# Shaping a nanobody against a Streptomyces V5/Tpx-1 protein

The target is an allergen V5/Tpx-1 family protein from Streptomyces, possibly a single domain of it.

Target sequence: MVEASAAPAAPQAAGALPAAQAKVLELVNQARAAAGCPALTANEKLTKAAQDHSADMAAHRNMSHTGSDGSDAGQRITRAGYQWRTYGENVAYGYSTPEQVMEGWMNSPGHKRNILDCSYKEIGIGLAQPGQYWTQDFGATR

Starting nanobody, numbered sequentially along the chain: QVQLVETGGGLVQPGGSLRLSCTASGFTSRFAFMTWYRQAPGKQRELVAVIFYDGDFINYTDSVRGRFTISRDNTKNMVYLQMNSLKPEDTAVYYCNVIFYNSWGQGTQVTVSS

Computed backbone of the complex, before any changes:
């Protein structure tokens, strides 16, 4: 057997979001372009923080910016290794498609403010089952 | 799933005006963005104008800025494009769209000629 056990590791870390999260990134960047902000790029560390938080919310059926261990978004992002100068977080629950969750966030002034904050450079996006728990973690580094 | 119906196109002389209307229906009356695009013969579809649900952000492509005005009526789930000072270059099929949903109507033809 060929030692392909290094294997079939995801071929590209920065661009390798699952399809639903990749679509959310596309829709975020459509909204940002319409507002005159630069596009965000996916970041592996923000994605890890976002995915872990989505999994935590799904496991506990609890949509919150506070993790089950009491962590806030900044602590989770730091724990994932992201050296943030600024950060933001959006969470949602129960939306079955990227378009629906983006519509929900953009109709909420606080969530919209995060998506349209031109100071962010990078994003991580998580989605977990059961229950469709979504997380966006936004950031810019020093 | 989202259905879009554009109306109000027609033939008009240069310098004239038209008002386009679009009704969006489907999932919700709270579409976060509504947009107008246009496609001239032989050209790619281009963004013309965008308006957010609460009207707190409006933007236009440079070629129409100052001549076109986008507005919306959220109680009727409609978006409008008031087109003034029309030029032959504005000749196109005009489409409305709700930016997160990749659905298109048949569009409405605007022709500006002498």
């Amino acid at each position: 057997m060929v030692e392909a056990s290094a294997a079939p590791a995801a071929p590209q870390a920065a661009g390798a979001l699952p399809a639903a999260q990749a679509k959310v990134l596309e829709l975020v960047n459509q909204a940002r372009a319409a507002a005159g902000c630069p596009a965000l790029t996916a970041n592996e560390k923000l994605t890890k923080a976002a995915q872990d938080h989505s999994a935590d919310m799904a496991a506990h059926r609890n949509m919150s910016h506070t993790g089950s261990d009491g962590s806030d978004a900044g602590q989770r992002i730091t724990r994932a290794g992201y050296q943030w100068r600024t950060y933001g977080e959006n969470v949602a629950y129960g939306y079955s498609t990227p378009e629906q969750v983006m519509e929900g966030w953009m109709n909420s002034p606080g969530h919209k403010r995060n998506i349209l904050d031109c100071s962010y450079k990078e994003i991580g996006i998580g989605l977990a089952q059961p229950g469709q728990y979504w997380t966006q973690d936004f950031g810019a580094t020093r | 799933q989202v259905q879009l119906v554009e109306t109000g196109g027609g033939l008009v002389q240069p310098g004239g005006s038209l008002r386009l209307s679009c009704t969006a229906s489907g999932f919700t009356s709270r579409f976060a963005f509504m947009t107008w695009y246009r496609q001239a013969p032989g050209k790619q579809r281009e963004l013309v104008a965008v308006i957010f649900y609460d009207g707190d952000f409006i933007n236009y492509t440079d070629s129409v800025r100052g001549r076109f005005t986008i507005s919306r009526d959220n109680t009727k789930n409609m978006v409008y494009l008031q087109m003034n000072s029309l030029k032959p270059e504005d000749t196109a099929v005009y489409y409305c769209n709700v930016i997160f949903y990749n659905s298109w109507g048949q569009g409405t033809q605007v022709t500006v000629s002498s």

All structures and all effects on binding described here are computed, not measured.

## CDR2 and the target's alanines

Q: In the binder's CDR2, F52 rests against target K112 and L116, and F57 against target A34 and A35. What does F52S+F57L do?

A: The pair is predicted to boost binding and becomes the running best. S52 has no lasting contact, L57 keeps A35, and binder N59 gains a hydrogen bond to the backbone of target A34. Removing the rings may let the binder settle closer there, though neither substitution can be credited alone.

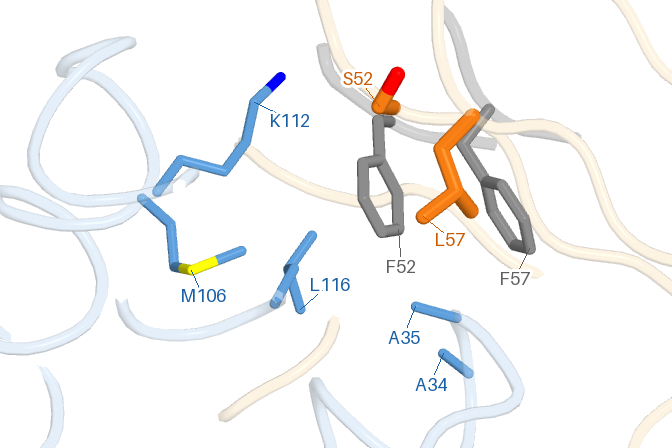
F52S+F57L near target A34, A35, K112 and L116, with old side chains gray, new ones orange and target residues blue. In every panel, a dashed line is a polar contact in that particular model; the text follows the consensus of the predictions, so the two can differ.

## CDR3 and the helical face

Q: Binder L57 touches target A35, while F100 in CDR3 nestles among the target's helical L27, A31, M102, E103 and M106. How does L57I+F100L fare?

A: Predicted affinity decreases sharply, and no reliable bound arrangement emerges. Leucine is hydrophobic but may not cover this largely nonpolar patch as a flat ring does.

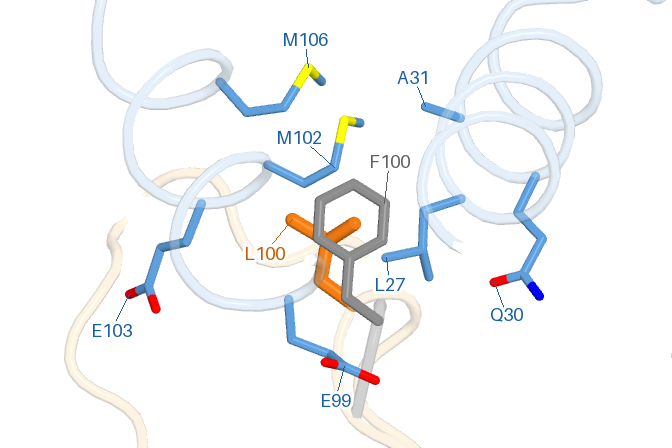
F100L with target L27, A31, M102, E103 and M106.

Q: Binder A32 in CDR1 forms a backbone hydrogen bond to target E103, which F100 also touches. What follows from A32N+F100W?

A: This step is predicted to diminish binding greatly, leaving the binder's placement uncertain. Tryptophan may be too broad for the patch, or asparagine may crowd the neighboring backbone bond.

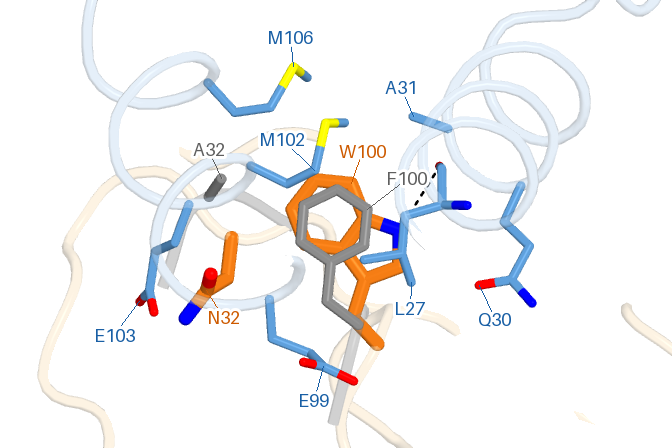
A32N+F100W with target L27, M102, E103 and M106.

Q: Binder F31 only grazes target E103, whereas F100 lies against it and its nonpolar neighbors. What about F31N+F100K?

A: Predicted affinity decreases steeply, with no dependable model of the complex. Lysine could in principle pair with E103, but burying its charge among leucine and methionines is probably costly.

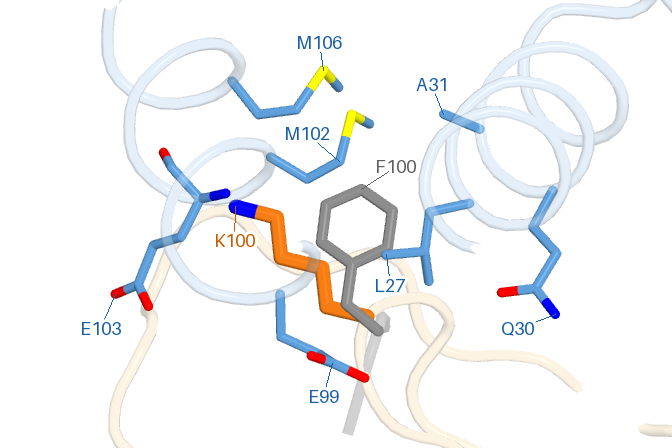
F100K with target L27, E99, M102, E103 and M106.

Q: Binder D54 in CDR2 now just brushes target K112, and F100 still covers the patch around target M102. How does D54E+F100W turn out?

A: Again there is a large decrease in predicted affinity and no convincing complex. Tryptophan has now lost with different partners, which casts suspicion on its bulk without proving it responsible.

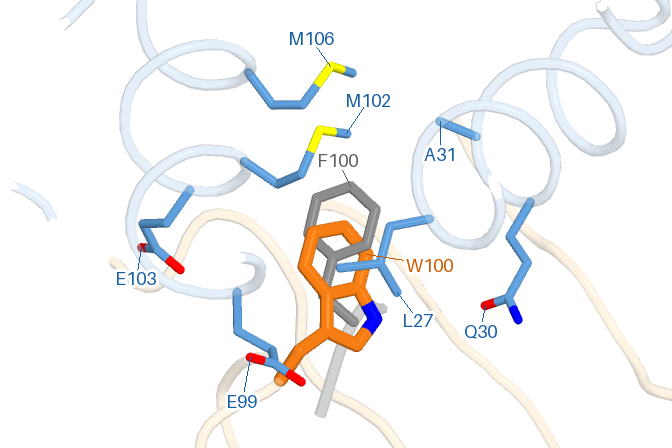
F100W with target L27, A31, M102 and M106.

## Around target E103, N107 and K112

Q: Binder S52 has no stable partner, while D56 forms a salt bridge with target K112. What happens with S52G+D56Y?

A: The pair is predicted to diminish binding severely, and the binder finds no clear position. Tyrosine cannot supply the negative charge that complements the lysine, and glycine may loosen CDR2.

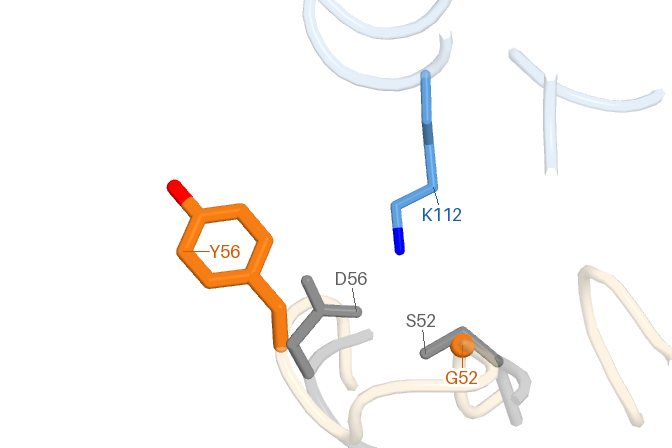
S52G+D56Y with target K112.

Q: Binder R30 lies along target N107 and hydrogen-bonds to it, partly through the backbone. Binder A32 has its backbone bond to target E103. What comes of R30Y+A32Y?

A: Predicted affinity decreases. Y32 keeps the E103 bond, reaches target M106, N107 and K112, and hydrogen-bonds to K112. Y30 still touches N107 but no longer hydrogen-bonds to it. The added contact apparently does not repay that loss, or the cost of fitting the rings.

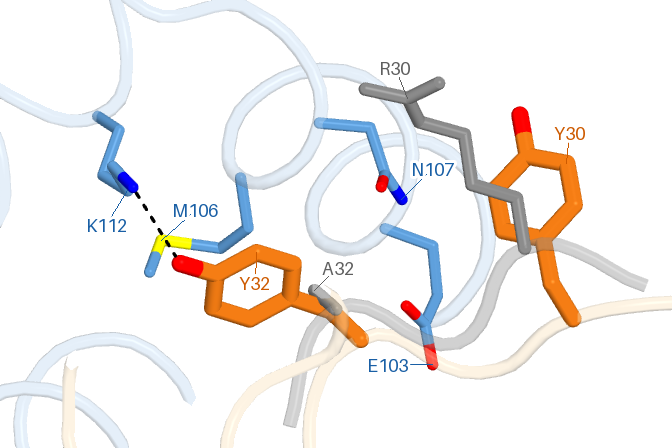
R30Y+A32Y with target E103, M106, N107 and K112.

Q: Binder F31 and Y53 make only glancing contact with target E103 and N107, respectively. What is the effect of F31N+Y53L?

A: It is predicted to diminish binding greatly, and no trustworthy arrangement is found. Such faint contacts do not explain the result; the rings may help shape the binder's own loops.

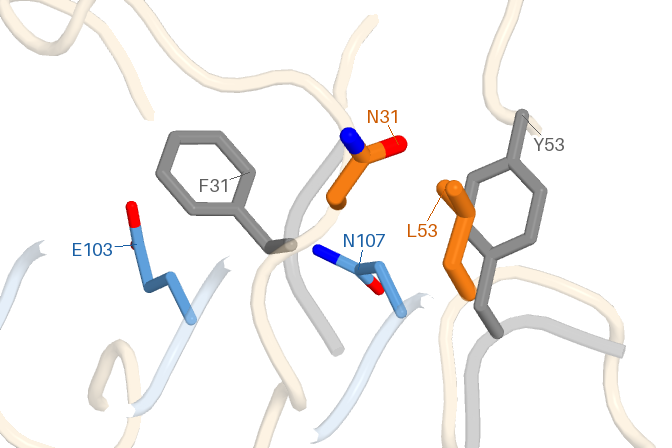
F31N+Y53L with target E103 and N107.

Q: With binder R30 hydrogen-bonded to target N107 and F31 skimming target E103, what does R30L+F31E bring?

A: Predicted affinity decreases markedly, and the complex is unresolved. Leucine's side chain cannot hydrogen-bond, and the new glutamate may be repelled by E103.

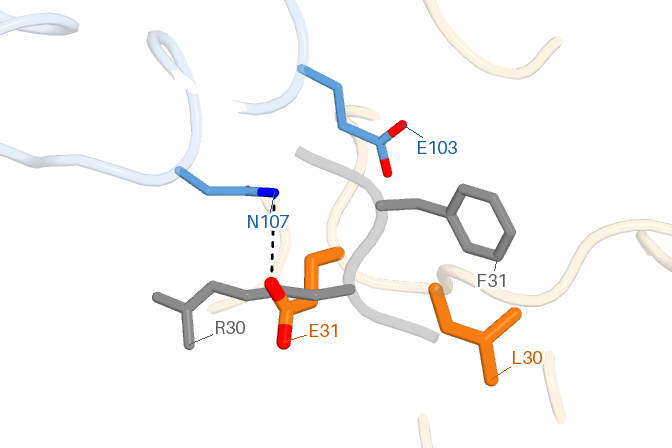
R30L+F31E with target E103 and N107.

## Across the CDR loops

Q: Binder L57 sits on target A35, and F100 spans the patch from target L27 to M106. How does L57F+F100Y compare with the running best?

A: It is predicted to diminish binding. The restored F57 touches A35 and L116. Y100 retains L27, M102 and M106 but loses A31 and E103, and binder R30 loses a hydrogen bond to target N107. The added hydroxyl may displace the ring, although the return of F57 could also contribute.

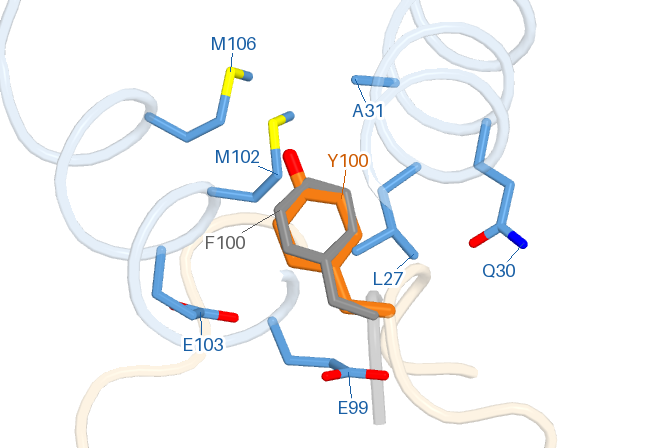
F100Y with target L27, A31, M102, E103 and M106.

Q: Binder A32 holds target E103 through a backbone bond, and D56 pairs with target K112. Where does A32H+D56Q lead?

A: To a large decrease in predicted affinity, with no credible placement. Glutamine is polar but uncharged, so it cannot preserve the salt bridge, and histidine may be too bulky beside the target's helix.

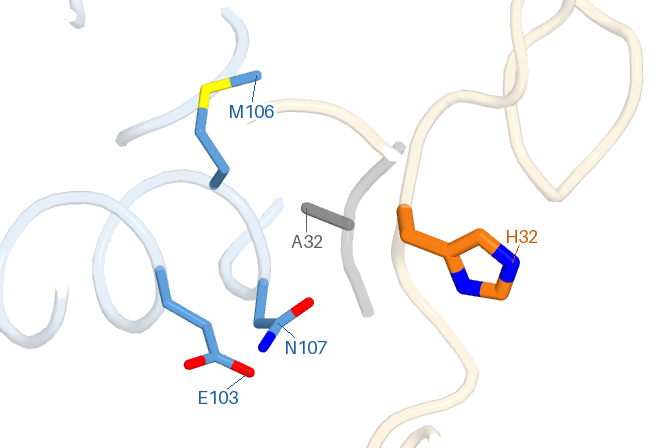
A32H with target E103, M106 and N107.

Q: Binder F31 scarcely meets target E103, and V50 in CDR2 leans on target A34. What does F31V+V50I do?

A: Predicted affinity decreases. V31 remains marginal and I50 keeps A34. Binder F33 shifts from target A31 and A34 toward K112, while binder I99 picks up A31. The larger isoleucine may nudge F33 off the alanines, or losing F31 may reshape CDR1.

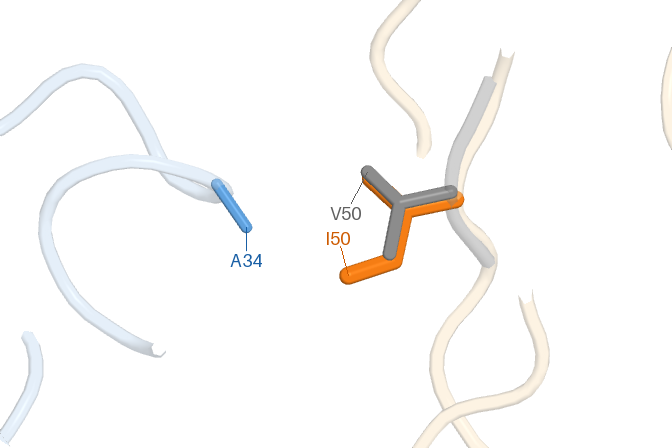
V50I with target A34.

Q: Binder S52 lacks a steady contact, and F100 fills the patch by target M102 and M106. What results from S52N+F100L?

A: This step is predicted to diminish binding drastically, and the binder cannot be placed with confidence. Leucine at 100 has now accompanied a large loss with different partners, again suggesting a poor fit.

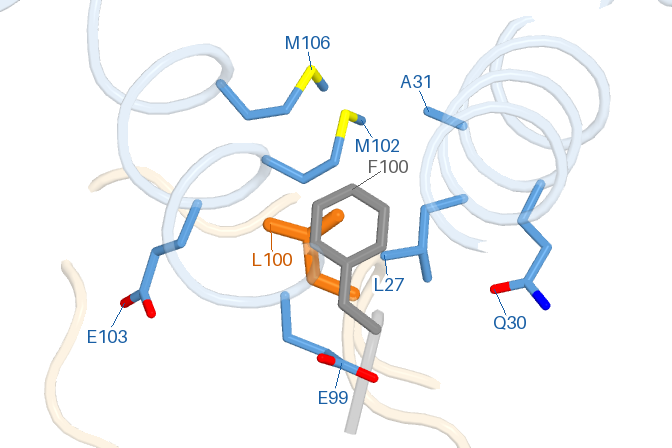
F100L with target L27, A31, M102 and M106.

Q: Binder S52 is still unengaged, and I99 in CDR3 rests on target Q30. How does S52Y+I99L fare?

A: Predicted affinity increases, making this the running best. Y52 lies against target K112 and hydrogen-bonds to the backbone of target M106, while L99 touches Q30 and A31. Tyrosine plausibly restores the original ring's contact with the lysine and adds a polar anchor, though L99 may share the credit.

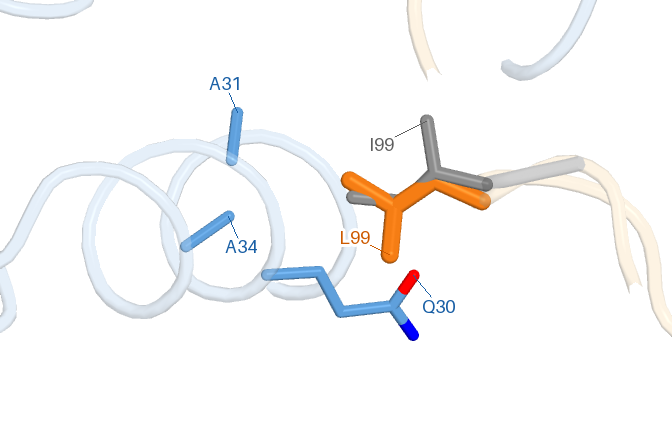
I99L with target Q30, A31 and A34.

Q: Binder F33 in CDR1 and F100 both press on target A31 and M106. What happens with F33I+F100I?

A: The pair is predicted to diminish binding. I33 keeps its partners, but I100 gives up target L27 and A31 and gains E99. Binder Y52 loses its hydrogen bond, instead touching M106 and L116, and binder Y101 reaches target E103. The smaller side chains probably leave the nonpolar face less well covered.

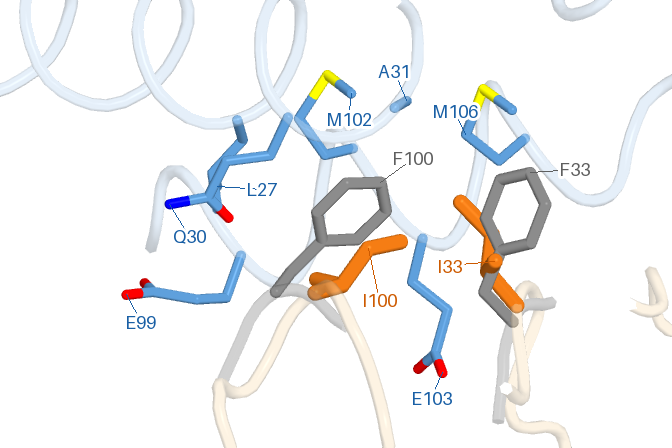
F33I+F100I with target L27, A31, E99, M102 and M106.

Q: Binder A32 now touches target M106 as well as bonding to E103, and L57 rests on target A35. What does A32S+L57I yield?

A: It is predicted to boost binding and is carried forward. S32 gives up M106 but keeps the backbone bond and adds another hydrogen bond to E103. I57 stays on A35, and binder Y101 gains contact with E103. Serine's small hydroxyl seems well suited to the glutamate. Isoleucine is tolerated at 57 here, which points toward F100L as the cause of their earlier joint loss.

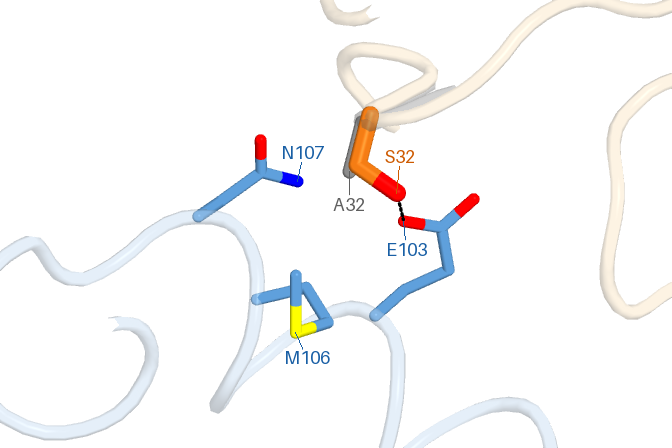
A32S with target E103, M106 and N107.

## The whole interface

The best design overall carries A32S+F52Y+F57I+I99L. Its predicted affinity is far above that of the start, and its interface is modelled with confidence.

Final sequence: QVQLVETGGGLVQPGGSLRLSCTASGFTSRFSFMTWYRQAPGKQRELVAVIYYDGDIINYTDSVRGRFTISRDNTKNMVYLQMNSLKPEDTAVYYCNVLFYNSWGQGTQVTVSS

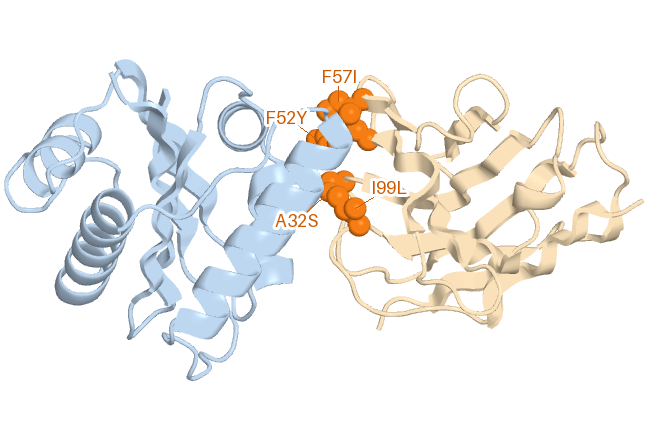
The final complex, with the target pale blue, the binder pale orange and side chains that differ from the start as orange spheres.

Because substitutions came in pairs, preferences at single positions are inferences. The predictions favor a nonpolar center, with binder F100 on target L27, A31, M102, E103 and M106, and F33 on A31, A34 and M106. Beside it, binder V50, I57 and L99 offer aliphatic side chains to target A34, A35 and Q30, and Y101 covers E99 and E103.

Around that center, the predictions favor matched polar groups on the binder: R30 for target N107, a small hydroxyl at 32 for E103, a negative charge at 56 for K112, and Y52 and N59 for the backbones of M106 and A34. They argue against replacing F100, even with another aromatic, and against removing the charge at 56, replacing R30 or putting anything larger than serine at 32. They also favor keeping binder F31, however little of the target it touches.